# Refining a nanobody against a DUF3088 protein

The target is a DUF3088 domain-containing protein from Novispirillum itersonii.

Target sequence: MARDILYLLHPAFASETGVRQFCPDCMIVEGLLATVPGLREGLDIRYVDFPRPRQAIVDFVGPEKQGCPLLIRDTPQGRTVTEDMTEILTCLVHAHGVPAARGRVVL

Starting nanobody, numbered sequentially along its chain: QVQLVESGGGLVQAGGSLRLSCAASGNISSIYRMGWYRQTPGSQRELVATIIMDKSKSAGNTNYVDSVKGRFTISGDNAKNTVYLQMSSLKPEDTAVYYCNLMFVDSKTNLLYDYWGQGTQVTVSS

The two are predicted to dock like this:
């Protein structure tokens, strides 16, 4: 059974101008990975570097969606690709045992 | 629906050259990936080269497997939705069926579409 795949930016990176930054949405996921037992083992977590094109993503699902976090799921209708954080959190809560998000919409 | 039409395969002596073409038709995103994969009997398909097709740019980013770098060149014609693979300095180990691939994500459904050609044989004799 193929696990859901989640691409993340490395926790700290340099922007295109050399400024050190982090991805806030990726850090939400890192916090969940660190605190929810079994979550990391239940997902296929892949890290990419900041600069585009993000070749590992482009090779796997094409160039249209390269934003991180990026969730890829196999469904009966086909493989889906989303960078929408509401959809990602919804999947983590309903399919991966993550507690409900306080103050965020989970569908 | 997308159709892919491949051409240009054949038999060539080692050290020779071939040029593969793949023309895509149908409903395709404004940005998508095309590429070439190859397969020998008993093996999985191997990525050879890919190119990002983006109508806003004159040349797309390319990617190659290490074994073909410096020998193969992928290029695209955005107006024709066509990709080319110029193969030079061919070796017997390049012998394979070469498949054209086109990949994009539908922005409405988030579904990935992954289209393949029928394949074209390339045979490199020593």
């Amino acid at each position: 059974m193929a696990r859901d795949i989640l691409y993340l930016l490395h926790p700290a990176f340099a922007s295109e101008t050399g400024v050190r930054q982090f991805c806030p949405d990726c850090m939400i996921v890192e916090g969940l990975l660190a605190t929810v037992p079994g979550l990391r083992e239940g997902l296929d977590i892949r890290y990419v570097d900041f600069p585009r094109p993000r070749q590992a993503i482009v090779d796997f699902v094409g160039p249209e969606k390269q934003g991180c976090p990026l969730l890829i799921r196999d469904t009966p209708q086909g493989r889906t690709v989303t960078e929408d954080m509401t959809e990602i959190l919804t999947c983590l809560v309903h399919a991966h045992g993550v507690p409900a998000a306080r103050g965020r919409v989970v569908l | 629906q997308v159709q892919l039409v491949e051409s240009g395969g054949g038999l060539v002596q080692a050290g020779g050259s071939l040029r593969l073409s793949c023309a895509a038709s149908g409903n395709i995103s404004s940005i998508y990936r095309m590429g070439w994969y190859r397969q020998t009997p008993g093996s999985q398909r191997e990525l050879v080269a890919t190119i990002i097709m983006d109508k806003s740019k004159s040349a797309g980013n390319t990617n190659y497997v290490d074994s073909v770098k410096g020998r193969f060149t992928i290029s695209g014609d955005n107006a024709k939705n066509t990709v080319y693979l110029q193969m030079s300095s061919l070796k017997p180990e390049d012998t394979a069926v070469y498949y054209c691939n086109l990949m994009f994500v539908d922005s409405k459904t988030n579904l990935l579409y992954d289209y393949w050609g029928q394949g074209t044989q390339v045979t490199v004799s020593s």

Every structure and binding outcome here comes from computational prediction, not from measurement.

## Step 1: N110F

Problem: The binder's N110, in CDR3, hydrogen-bonds to target K65 and E87, rests against target V81 and pairs with its backbone. What does N110F do?

Solution: The modelled interface deteriorates sharply, and no reliable binding arrangement emerges. A bulky ring may fit poorly in this partly polar site. The starting design remains the template, the best design so far.

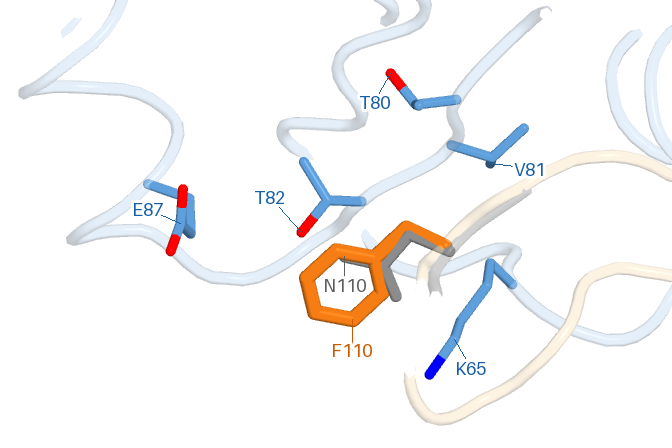
N110F near target K65, V81 and E87, with the old side chain gray, the new one orange and target residues blue. The close-ups each come from a single predicted structure, whose polar contacts are dashed; some don't hold up in repeat predictions, and the text doesn't count them.

## Step 2: R33V

Problem: In CDR1, binder R33 lies against target V58 and D59 and hydrogen-bonds to the D59 backbone. How does R33V fare?

Solution: It is predicted to be advantageous and enters the template. V33 touches target V58, G62 and P63. Binder L47 now meets target D59 and binder T50 hydrogen-bonds to it, while binder M103 loses touch with target V61 and G62. Compact valine probably suits this nonpolar patch and lets its neighbors approach D59.

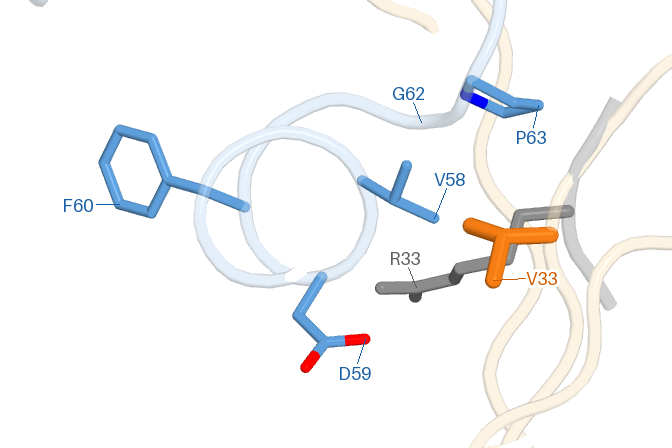
R33V beside target V58, D59, G62 and P63.

## Step 3: L112V

Problem: Binder L112, in CDR3, nestles against target V61 and R79 and forms a backbone hydrogen bond with the R79 strand. Can L112V do the same job?

Solution: The mutation is predicted to be severely damaging, leaving the binder without a dependable placement. Valine is still hydrophobic, but it is shorter and branches earlier, so leucine's reach and shape probably matter. L112 stays.

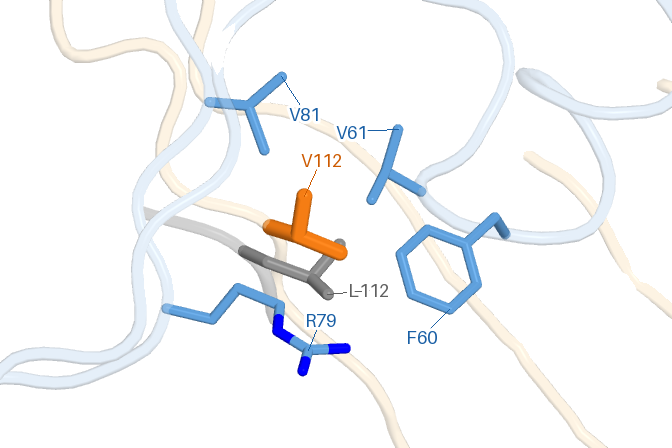
L112V laid onto the earlier design's pose, near target V61 and R79.

## Step 4: L112D

Problem: L112D replaces the same leucine, which touches target V61 and R79. What happens with an acid beside that arginine?

Solution: Again the modelled interface deteriorates greatly, with no trustworthy complex, and the template is unchanged. Any attraction to R79 apparently cannot replace a full-length nonpolar side chain against V61.

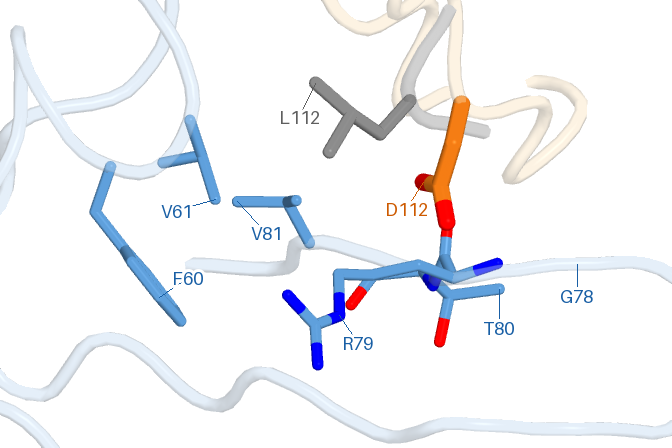
L112D laid onto the earlier design's pose, near target V61 and R79.

## Step 5: S56Y

Problem: Binder S56, in CDR2, makes no consistent contact with the target. Does the much larger side chain of S56Y change anything?

Solution: S56Y is predicted to be tolerated, with no clear gain, and is not kept. Tyrosine finds no lasting contact either, which probably explains the indifference.

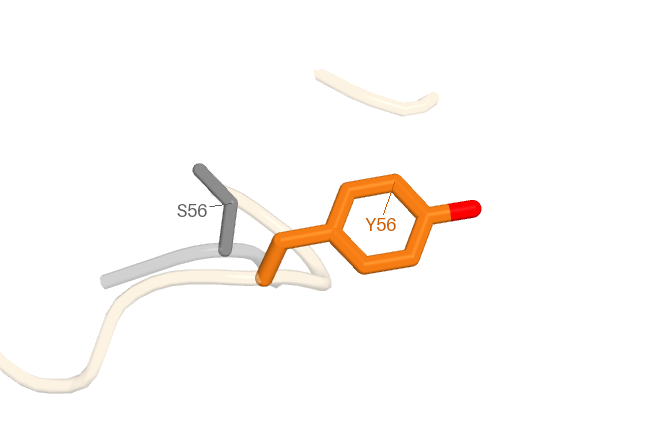
S56Y, with no target residue close enough to be drawn.

## Step 6: T50K

Problem: Binder T50, in CDR2, hydrogen-bonds to target D59. What follows when T50K offers that acid a positive charge?

Solution: The predicted damage is large, and the binder has no convincing position on the target. Lysine may be too long for a space that threonine fills, whatever its charge. The template keeps T50.

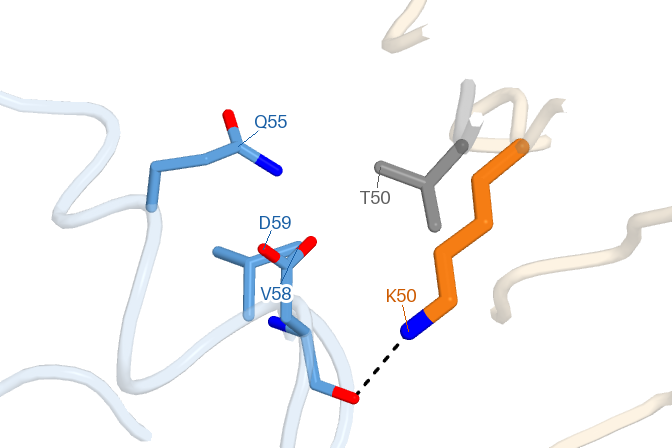
T50K near target Q55, V58 and D59.

## Step 7: Y32Q

Problem: Binder Y32, in CDR1, only grazes target P63. Does Y32Q matter?

Solution: The modelled interface deteriorates, so Y32 stays. Glutamine grazes P63 too, and the contacts do not explain the loss. The aromatic ring might help support the loop.

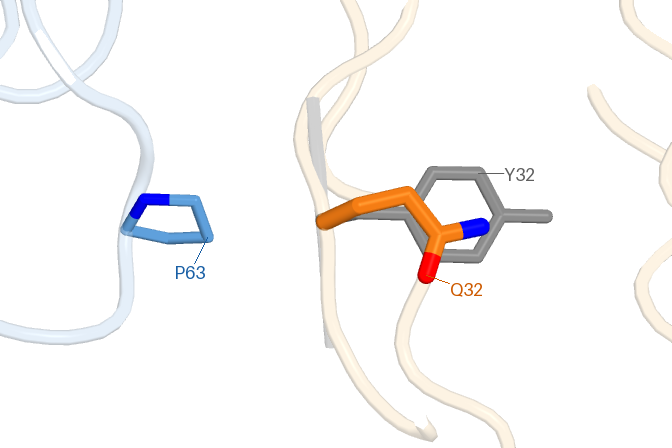
Y32Q next to target P63.

## Step 8: N110D

Problem: In the current template, binder N110 hydrogen-bonds to target K65 and meets target V81 through packing and a backbone bond. How does the similarly sized N110D perform?

Solution: It is predicted to be strongly damaging and is dropped. D110 keeps the backbone bond and forms a salt bridge with K65, but it sits close to negatively charged target E87. Binder S29 also loses its hydrogen bond to target E64. Repulsion from E87 plausibly outweighs the new bridge.

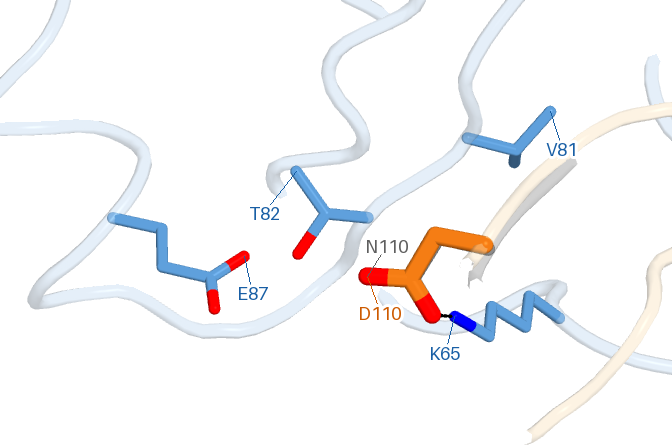
N110D near target K65, V81 and E87.

## Step 9: S58P

Problem: Binder S58, in CDR2, has no persistent contact with the target. What is the effect of S58P?

Solution: The modelled interface improves, and S58P joins R33V in the template. Proline makes no steady contact itself, although binder V105, in CDR3, now touches target E64. The benefit seems indirect, perhaps from a stiffer loop, but the contacts do not establish a cause.

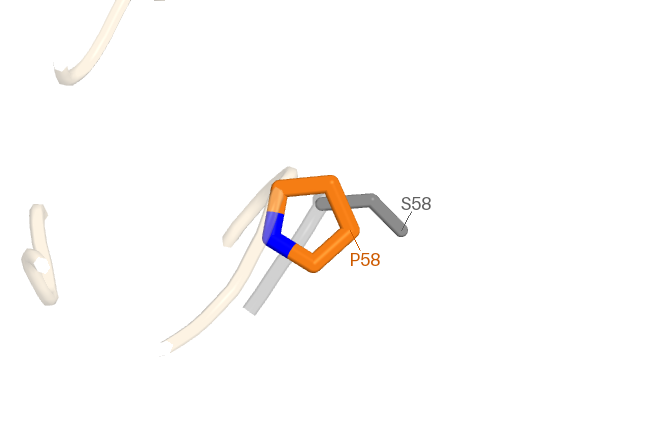
S58P, with no target residue near enough to be drawn.

## Step 10: M103K

Problem: Binder M103, in CDR3, lies against target F60 and V61. How does M103K fare on this hydrophobic surface?

Solution: Lysine is predicted to be advantageous and is carried forward. K103 retains the packing on F60 and V61 and adds a hydrogen bond to the backbone of target D59. Its hydrocarbon stem probably stands in for methionine while its amino tip reaches a carbonyl oxygen.

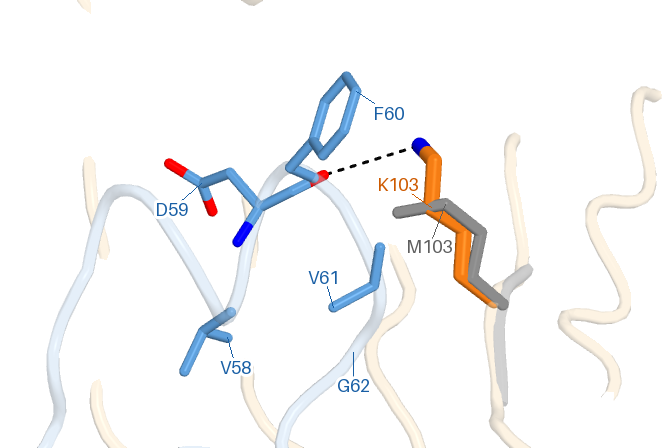
M103K beside target D59, F60 and V61.

## Step 11: Y32F

Problem: Binder Y32 lightly brushes target P63. What happens when Y32F removes just its hydroxyl?

Solution: The modelled interface holds steady, and the template keeps Y32. Phenylalanine brushes P63 in the same way. Taken with Y32Q, this suggests that the ring matters more than the hydroxyl.

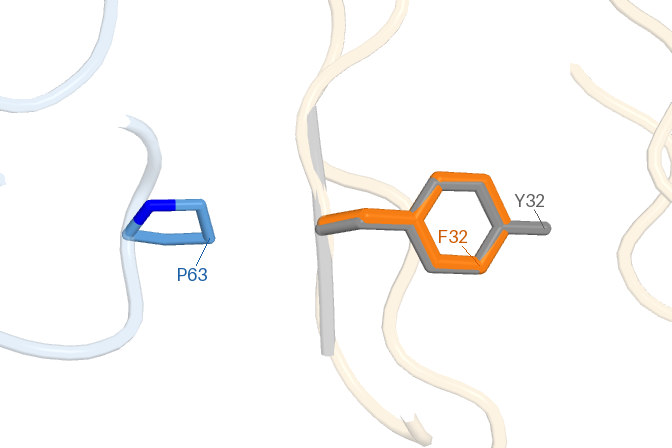
Y32F next to target P63.

## Step 12: I31E

Problem: Binder I31, in CDR1, rests on target P63 and E64. What does the negative charge of I31E do here?

Solution: The mutation is predicted to be tolerated but is not adopted. E31 touches P63 and no longer E64. Binder V105 gains a hydrogen bond to target E64 involving backbone, while binder V33 loses contact with target P63. These small shifts may offset one another.

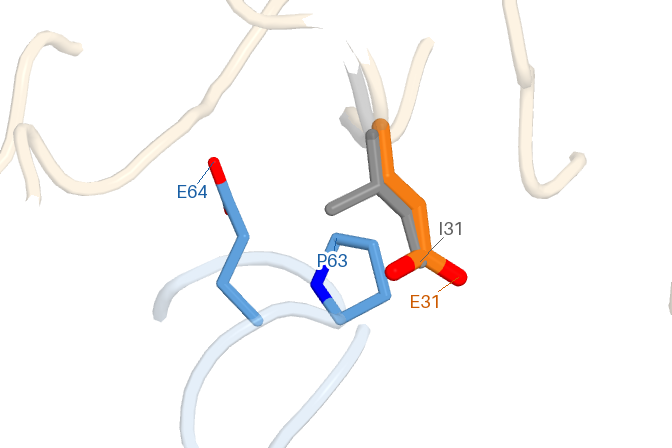
I31E near target P63 and E64.

## Step 13: N110G

Problem: Binder N110 still hydrogen-bonds to target K65, packs against target V81 and pairs with its backbone. What if N110G removes the side chain altogether?

Solution: The modelled interface is about as good as before, and N110 stays. G110 retains only the backbone bond to V81. Asparagine's side-chain contacts therefore seem dispensable, and the earlier losses here more likely reflect what phenylalanine and aspartate introduced.

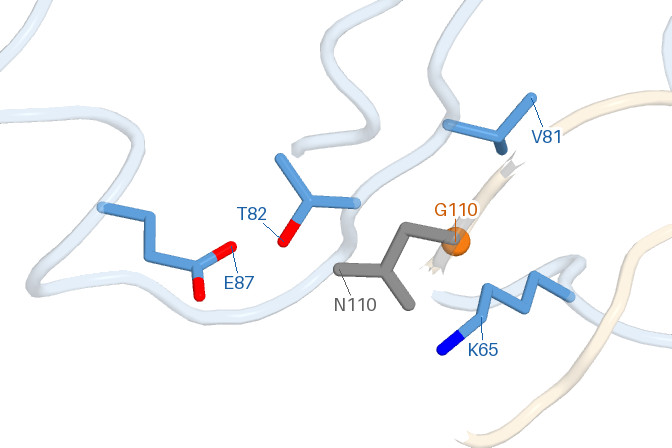
N110G near target K65, V81 and E87.

## Step 14: I52T

Problem: Binder I52, in CDR2, spans target P53, V58 and P63. Is the smaller, more polar I52T enough?

Solution: Threonine is predicted to be tolerated, without displacing the template. T52 touches only P63, and binder V33 loses its own contact with that proline. The broader packing of isoleucine appears not to be essential.

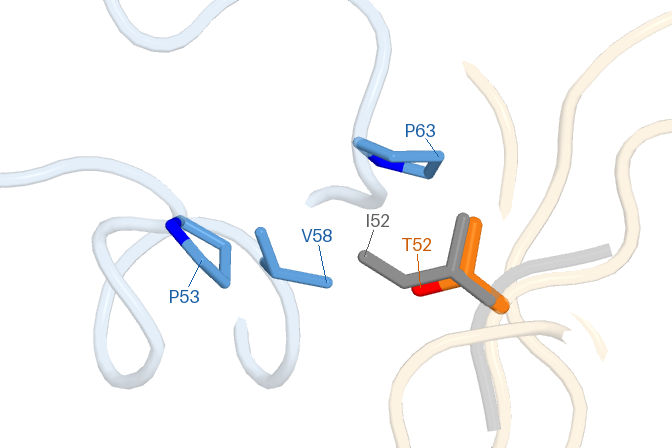
I52T near target P53, V58 and P63.

## Step 15: V33S

Problem: Binder V33 sits against target V58, G62 and P63. How does V33S compare?

Solution: A large deterioration is predicted, with no credible docking arrangement, so V33 remains. Serine probably offers too little nonpolar surface. With arginine also inferior to valine, the site seems to prefer a compact hydrophobic residue.

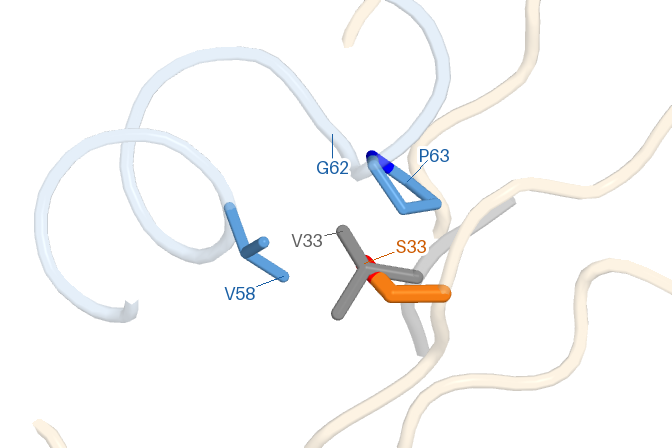
V33S laid onto the earlier design's pose, near target V58, G62 and P63.

## Step 16: N110F

Problem: Binder N110 hydrogen-bonds to target K65 and contacts both the side chain and backbone of target V81. What does N110F do now that the template carries R33V+S58P+M103K?

Solution: It is predicted to be damaging, though less severely than in step 1, and is not kept. F110 holds the backbone bond and leans on K65, but loses the hydrogen bond to K65 and the packing on V81. Glycine lost those without penalty, so bulk is the likelier problem. The improved template may help the complex withstand it.

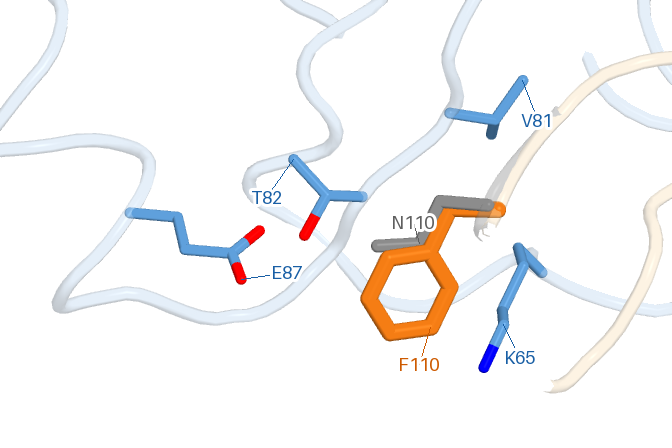
N110F near target K65, V81, T82 and E87.

## What this target wants

The best design is R33V+S58P+M103K, with a confidently modelled interface that is predicted to be far better than the starting one.

Final sequence: QVQLVESGGGLVQAGGSLRLSCAASGNISSIYVMGWYRQTPGSQRELVATIIMDKSKPAGNTNYVDSVKGRFTISGDNAKNTVYLQMSSLKPEDTAVYYCNLKFVDSKTNLLYDYWGQGTQVTVSS

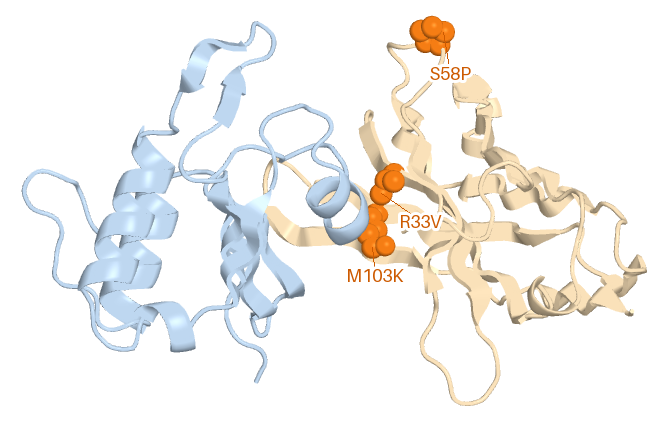
The final complex, with the target pale blue, the binder pale orange and the side chains that differ from the start as orange spheres.

The predictions favor a binder that covers the target's V58–P63 stretch and pairs its CDR3 backbone with the strand holding target R79 and V81. On the binder, they favor compact, hydrophobic valine at 33 and leucine at 112. Around target D59, they favor short, hydrogen-bonding threonine at binder position 50 and lysine at 103, which both packs and reaches the backbone.

Binder position 110 does best with a small, uncharged residue, either asparagine or glycine. Away from the main contacts, the predictions prefer an aromatic ring at binder position 32 and proline at 58, while 31, 52 and 56 each accept the substitution tried.

The models argue against arginine or serine at binder position 33, shortening L112, lysine at 50, glutamine at 32, and bulk or negative charge at 110. An opposite charge on the target is not enough reason to add a charged residue: the side chain must also suit the available space and its other neighbors.